The target is RelE, the toxin of a bacterial toxin–antitoxin addiction module, or possibly one domain of it. The site spans a strand near its N-terminus, the helices that follow, and neighbouring strands and loops, with a mix of aromatic and charged side chains.

Target sequence: MDWDVNFTYEGKEDLEKLSGEVRERVFNKIVWLKNNFGQIVSLPLSNEWRGFFKLRVGDWRVIYDIDNKLKEITIHRIDKRDKVYKRK

Starting nanobody: QVQLVETGGGLVQPGGSLRLSCTASGFIFSPRDMNWVRQAPGKGLEWLSGINRREDKAYYVDSVKGRFTISRDNAKNTLYLQMNSLQPDDTAVYFCARLSISALTLGLNNGYWGQGTQVTVSS

The predicted pose of the binder on its target:
């Protein structure tokens, strides 16, 4: 059925700090993830980010996790690909 | 099934204190950021306070800073709000929530809400 999206405080702050153009692109991709989640193969992360997944938006990455029981996606971090994995 | 049960409300005189509790079930509590919101009579929802999953950051709306203190006990799946120096304007139904208000206002989540607990501050 439909998936829900939630944010951590850090994920919300990361989204709000983006420039208007980047913020809209990232937001639209999150909406796309929500609406298409049943048909998407999530891209898992490893090591200290084990259990999390990435969504690519140009040079940016959205780090999320999944609760299959609640059908909920939680956005944890949003940053440039070079930086996002250092801020867990 | 997600359940959030708020308790601890009541009638109190201005300047008084109350401690609200929220017991969670039906989801894993410890990895989730948590929030308190309220709804005054005839008003929309107002976000008051939040606490991150690690308990190392707490957030407050300006009108409650210094008066309200959020905390959590992950072993008991319980969220708390200590409310001091209560004023008539604090009269509302108080709800706990795991939902980011941003996700709700952006239409990304329908939310899960308990019945809330009534706080009435009356002189």
């Amino acid at each position: 059925m439909d998936w829900d999206v939630n944010f951590t405080y850090e994920g919300k702050e990361d989204l709000e700090k983006l420039s208007g153009e980047v913020r809209e692109r990232v937001f639209n991709k999150i909406v796309w993830l929500k609406n298409n989640f049943g048909q998407i193969v999530s891209l898992p992360l490893s090591n200290e980010w084990r259990g999390f997944f990435k969504l690519r938006v140009g040079d940016w990455r959205v780090i999320y996790d999944i609760d299959n029981k609640l059908k909920e996606i939680t956005i944890h971090r949003i940053d440039k690909r070079d930086k996002v994995y250092k801020r867990k | 099934q997600v359940q959030l049960v708020e308790t601890g409300g009541g009638l109190v005189q201005p300047g008084g204190s109350l401690r609200l509790s929220c017991t969670a079930s039906g989801f894993i509590f410890s990895p989730r950021d948590m929030n308190w919101v309220r709804q005054a009579p005839g008003k929309g929802l107002e976000w008051l306070s939040g606490i991150n999953r690690r308990e190392d950051k707490a957030y407050y709306v300006d009108s409650v800073k210094g008066r309200f203190t959020i905390s959590r006990d992950n072993a008991k799946n319980t969220l708390y709000l200590q409310m001091n120096s209560l004023q008539p304007d604090d009269t509302a139904v108080y709800f706990c929530a795991r939902l980011s208000i941003s996700a709700l206002t952006l239409g990304l989540n329908n939310g899960y809400w308990g019945q809330g607990t009534q706080v009435t501050v009356s002189s």

All structures and outcomes here come from model predictions, and none from experiment. Residues are numbered sequentially along each chain, not by an antibody scheme. Each round compares one substitution with the incumbent, the best design so far.

Q: What does R32N do in the nanobody's CDR1?

A: Predicted binding stays about the same, and the starting design remains the incumbent. Arg32 forms a salt bridge with the target's Asp65 and a hydrogen bond to its Thr74, whereas the shorter, neutral asparagine holds no steady contact. The binder's Asp33 also ends up near the like-charged target Glu10. Even an attractive salt bridge can apparently be dispensable.

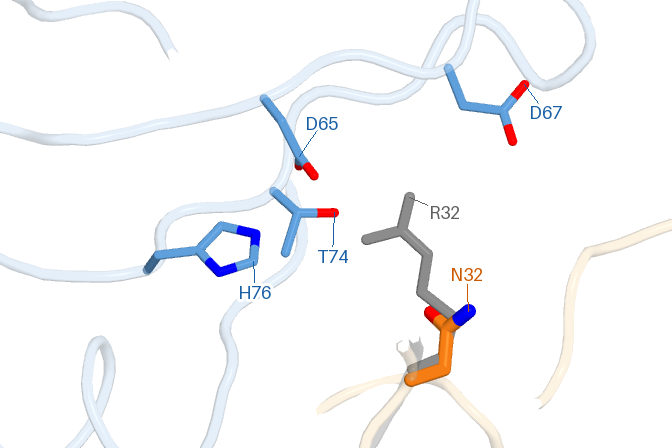
R32N near Asp65, Asp67, Thr74 and His76, with the old side chain in gray, the new one in orange and target residues in blue. Only one of the repeated predictions is pictured each time, with dashes for its possible hydrogen bonds; only those that persist from model to model count as bonds in the text.

Q: How does D33K fare next door?

A: The modelled interface deteriorates. Asp33 lies against the target's Thr8 and Tyr9 and hydrogen-bonds to the Tyr9 backbone. With lysine, the nanobody cannot be placed reliably. A carboxylate can accept a hydrogen bond from a backbone NH, which the long, positive lysine side chain cannot do.

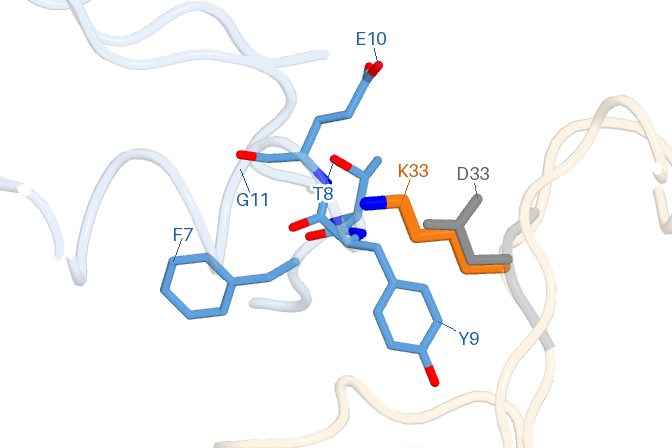
D33K overlaid on the earlier pose, beside target residues Phe7 through Gly11.

Q: What about L108R in CDR3?

A: This variant is predicted to bind more weakly. Leu108 pairs its backbone with the target's Val5 and nestles among Val5, Phe7 and Phe27. Arginine leaves the binding mode uncertain, probably because it brings a charge into a greasy patch.

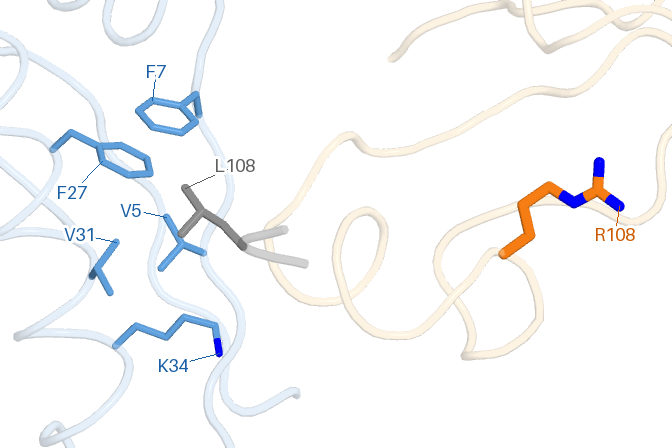
L108R overlaid on the earlier pose, near target Val5, Phe7 and Phe27.

Q: Back in CDR1, what comes of D33G?

A: It is a predicted loss, with no dependable pose. Glycine has no side chain to rest on the target's Thr8 and Tyr9 or reach the Tyr9 backbone, and it may also loosen the loop.

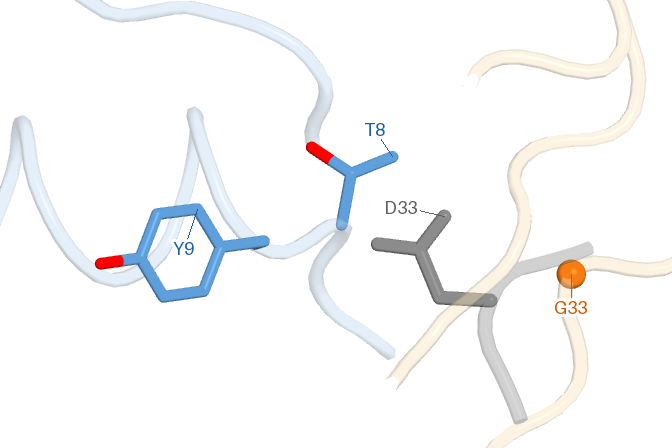
D33G beside target Thr8 and Tyr9.

Q: And an aromatic ring there, with D33Y?

A: Predicted affinity decreases. Tyrosine could in principle stack on the target's Tyr9, but no convincing complex emerges. The ring may be too bulky for the spot where aspartate meets the target backbone.

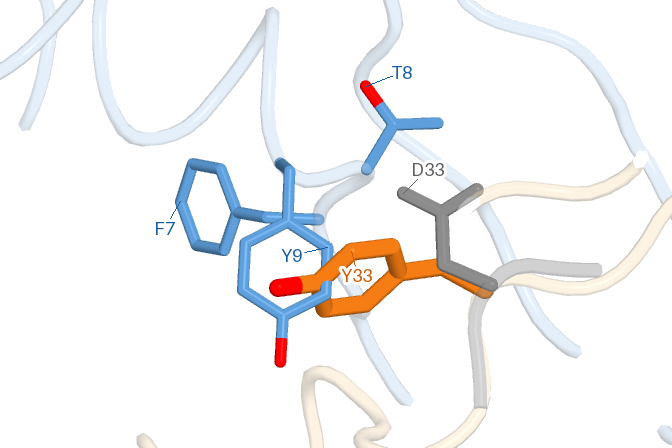
D33Y overlaid on the earlier pose, with target Phe7, Thr8 and Tyr9.

Q: How does CDR3 respond to L106Y?

A: The modelled interface is essentially as good as before, so the incumbent stays. Leucine and tyrosine both lean on the target's Phe27. The position seems to accept either hydrophobic shape, with no reward for the larger ring.

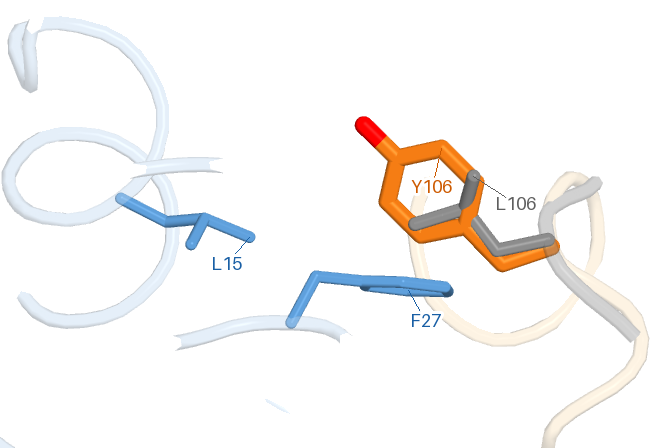
L106Y with target Leu15 and Phe27.

Q: What does L99D do in the same loop?

A: It is predicted to diminish binding. Leu99 only grazes the target's Val5 and Asn6, so lost contacts hardly explain why the variant has no settled pose. Perhaps leucine supports the shape of CDR3, or a charge is costly to bury here.

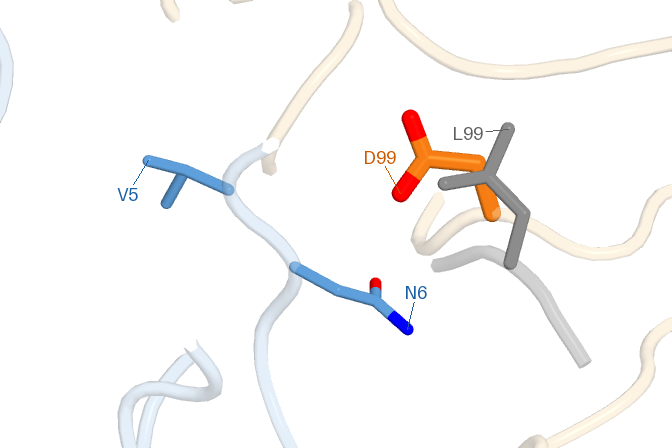
L99D near target Val5 and Asn6.

Q: What happens with D33N, which swaps an acid for its amide?

A: The result is a predicted loss. Asparagine is about the size of aspartate and can still accept a hydrogen bond, yet the fit against the target's Thr8 and Tyr9 is no longer modelled with confidence. This suggests that the carboxylate itself matters.

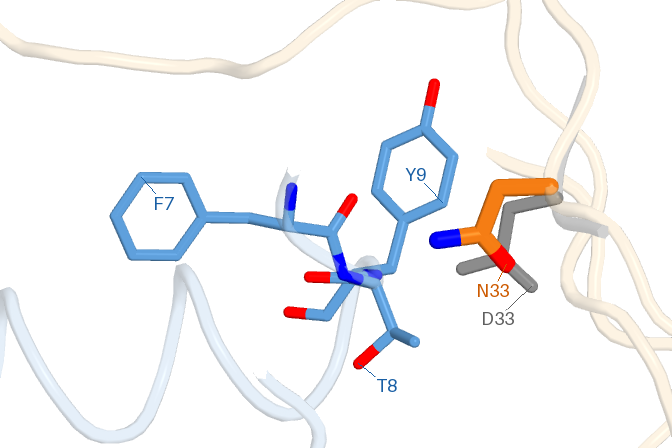
D33N overlaid on the earlier pose, beside target Phe7, Thr8 and Tyr9.

Q: How does D33P compare?

A: The nanobody is predicted to bind more weakly, and its placement becomes doubtful. Proline's ring offers no hydrogen bond to the target's Tyr9 backbone, and its rigidity may distort CDR1.

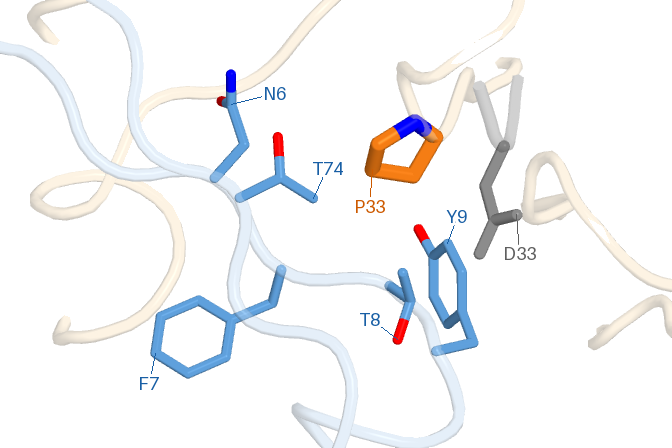
D33P with target Asn6 through Tyr9, and Thr74.

Q: What is the effect of R32H in CDR1?

A: The modelled interface deteriorates. Arginine's links to the target's Asp65 and Thr74 give way to an unresolved pose. Losing them cannot be the whole reason, since asparagine loses them harmlessly. The stiff imidazole ring may simply fit badly here.

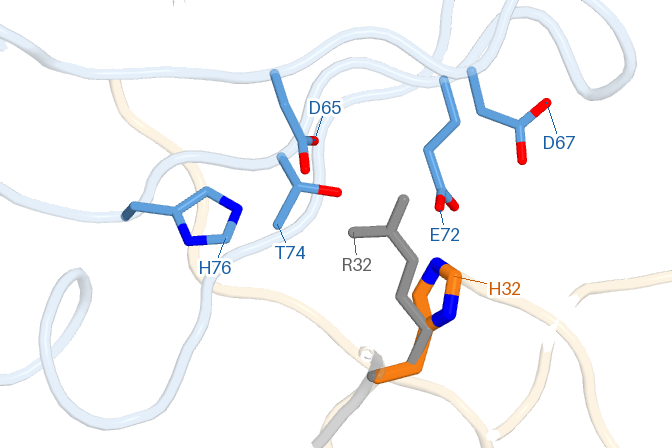
R32H overlaid on the earlier pose, near target Asp65, Thr74 and His76.

Q: What about N35S, at the end of CDR1?

A: Predicted affinity decreases. Asn35 touches the target's Tyr9 and hydrogen-bonds to it, while the serine variant finds no clear position on the target. Serine is polar too, but may be too short to reach.

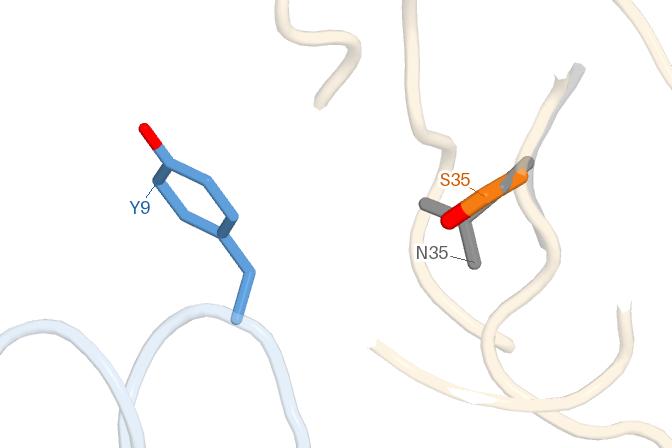
N35S beside target Tyr9.

Q: What does S100P do in CDR3?

A: It brings a large predicted gain and becomes the incumbent. Ser100 touches the target's Phe7 and makes a backbone hydrogen bond to its Asn6. Pro100 instead rests against Asn6, and the whole pose shifts.

The binder's Ile28 now meets target Asp67 through packing and a backbone hydrogen bond, and its Asn52 hydrogen-bonds to target Glu10. In exchange, the binder gives up hydrogen bonds from Trp47 to target Tyr9 and from the Arg98 backbone to target Asn6, along with Ser102's contact with target Lys12. Proline restricts the backbone, so it plausibly holds CDR3 in a shape that suits this new seating.

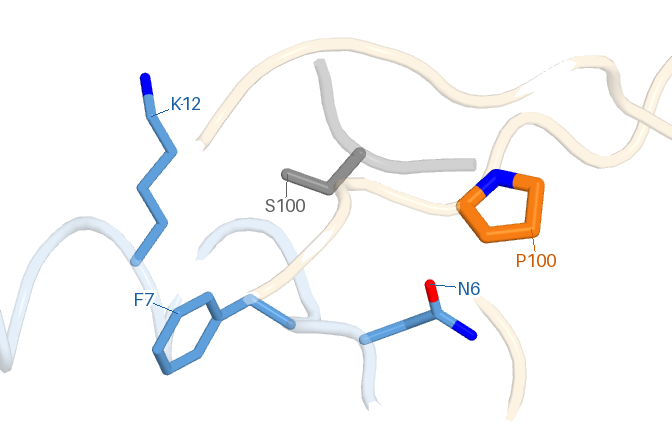
S100P with target Asn6, Phe7 and Lys12.

Q: With Pro100 in place, how does D33G fare?

A: It is predicted to diminish binding sharply. Asp33 still sits against the target's Thr8 and Tyr9 and bonds to the Tyr9 backbone, and glycine again leaves no trustworthy pose. The need for aspartate seems to survive the shift.

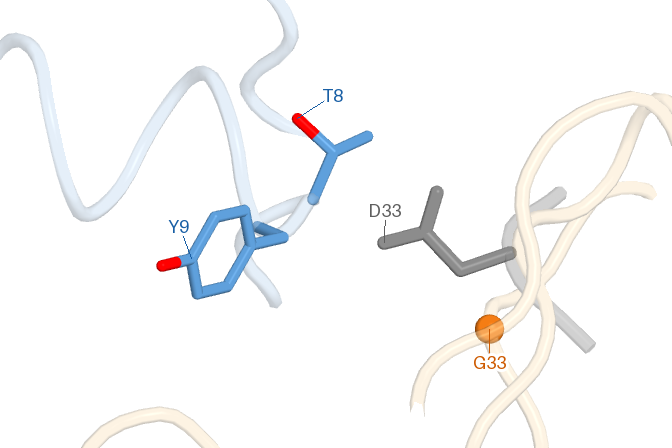
D33G in the Pro100 design, beside target Thr8 and Tyr9.

Q: Moving to CDR2, what comes of R54G?

A: Predicted affinity hardly moves, and the substitution is not kept. In the incumbent, Arg54 lies along the target's Lys88 and hydrogen-bonds to its backbone, but is also close to the positive target Arg77. Glycine makes no lasting contact, and the binder's Lys57 stops touching target Glu10. Relief from repulsion may offset the lost contacts.

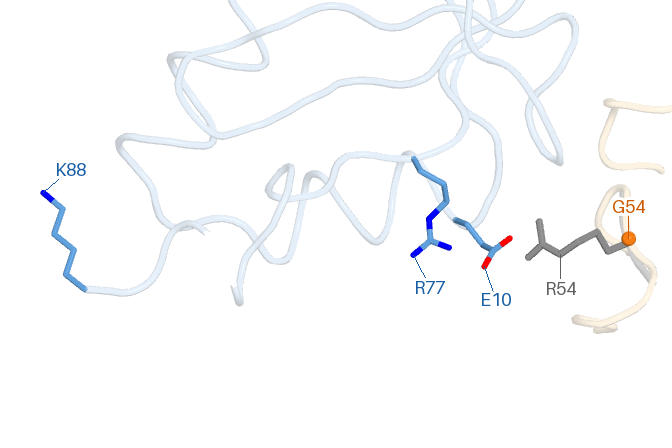
R54G near target Glu10, Arg77 and Lys88.

Q: And reversing that charge, with R54E?

A: The modelled interface deteriorates greatly. Glutamate might look like a good partner for the target's Arg77 and Lys88, yet no reliable complex results. Because glycine is tolerated, the added acid is a likelier culprit than the missing arginine. Repulsion from target Glu10 is possible, but the contacts do not settle it.

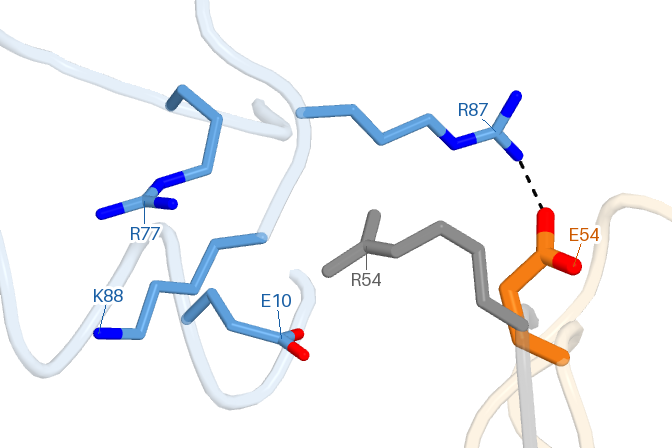
R54E with target Glu10, Arg77, Arg87 and Lys88.

Q: What does I101V do in CDR3?

A: It causes a large predicted loss. Ile101 pairs its backbone with the target's Phe7 and fits against Phe7, Tyr9 and Lys12. Valine, one carbon smaller, still touches Phe7 and Lys12 but loses Tyr9 and the backbone bond.

The effects spread: the binder's Asn52, Lys57 and Pro100 lose their respective links to target Glu10, Glu13 and Asn6. New contacts from Leu104 to target Phe7 and Leu15, and from Thr105 to target Asn6, do not compensate. Isoleucine's extra reach may keep the loop properly seated.

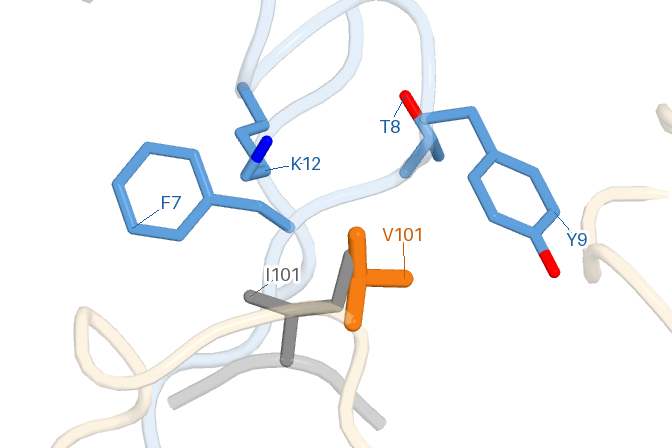
I101V among target Phe7, Thr8, Tyr9 and Lys12.

Q: How does CDR1 respond to P31R?

A: The variant is predicted to bind more tightly and takes over as the incumbent. Pro31 only brushes the target's Phe52, Asp65 and His76. Arg31 stretches across Gly51 and Phe52, hydrogen-bonds to the Gly51 backbone and forms a salt bridge with Asp65. A long side chain with a positive tip seems well matched to this aromatic and acidic corner.

Elsewhere, the binder's Arg32 gains packing against target Thr74, and its Tyr59 gains a hydrogen bond to target Glu13. Ile28's backbone bond to target Asp67 and Arg53's contact with target Phe52 disappear.

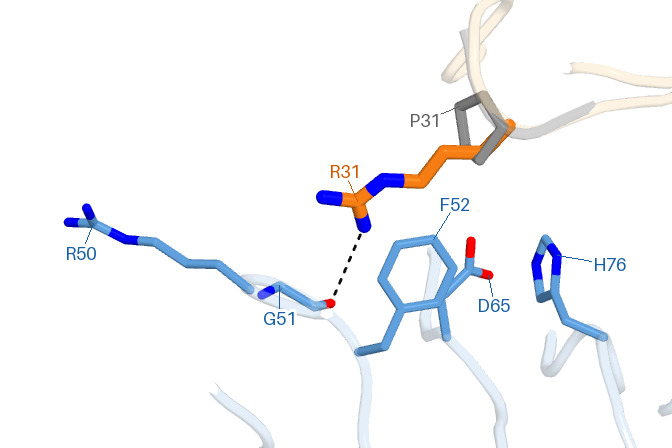
P31R with target Gly51, Phe52, Asp65 and His76.

Q: What is the effect of A58K in CDR2?

A: The modelled interface improves, and the substitution is kept. Neither alanine nor lysine makes steady contact with the target, so the contacts do not explain the result. An indirect effect on CDR2's shape or charge is only a guess.

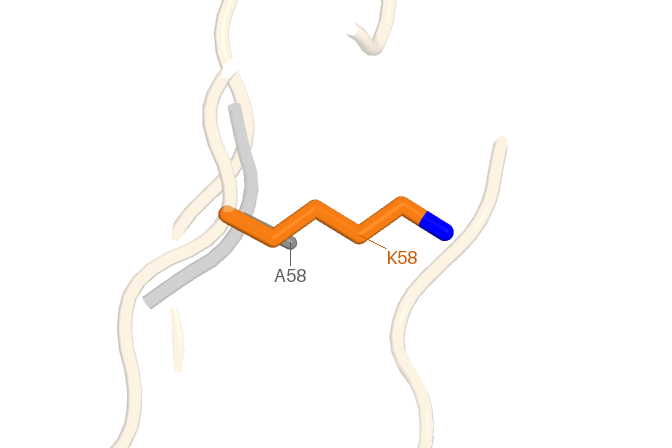
A58K, with no target residue near enough to be drawn.

The best design overall carries P31R, A58K and S100P. It is predicted to bind far more tightly than the start, with a confidently modelled interface.

Final nanobody: QVQLVETGGGLVQPGGSLRLSCTASGFIFSRRDMNWVRQAPGKGLEWLSGINRREDKKYYVDSVKGRFTISRDNAKNTLYLQMNSLQPDDTAVYFCARLPISALTLGLNNGYWGQGTQVTVSS

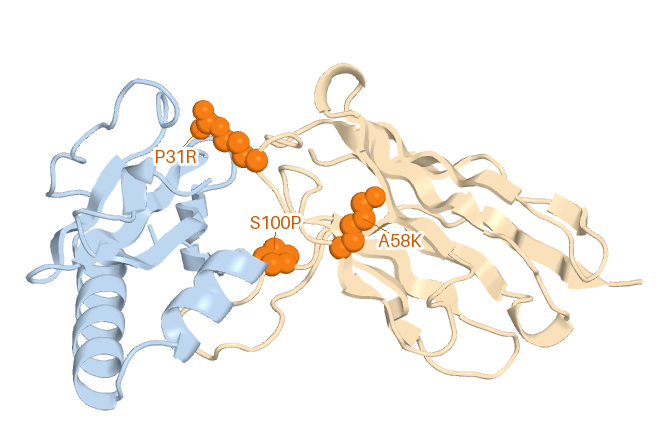
The final complex, with the target in pale blue, the binder in pale orange and the side chains that differ from the start as orange spheres.

The predictions favor a binder that grips the target's stretch from Val5 to Tyr9. In CDR3, Ile101 and Ala103 pair their backbones with target Phe7 and Val5, with a rigid proline preferred at 100 and isoleucine's full length at 101. In CDR1, Asp33 and Asn35 hold target Tyr9, and aspartate outperforms every alternative tried at 33. Around this core, the predictions favor positive side chains facing target acids: Arg31 and Arg32 at Asp65, Lys57 at Glu13 and Arg98 at Glu72. Of these, only Arg31 is isolated as a gain. Lysine is also preferred at binder position 58, for unclear reasons.

In the designs where they are tried, Asn32, Gly54 and Tyr106 are tolerated in the binder. The predictions argue against histidine at 32, serine at 35, glutamate at 54 and valine at 101, and against putting aspartate in place of Leu99 or arginine in place of Leu108, although those leucines are tested only before the pose shifts.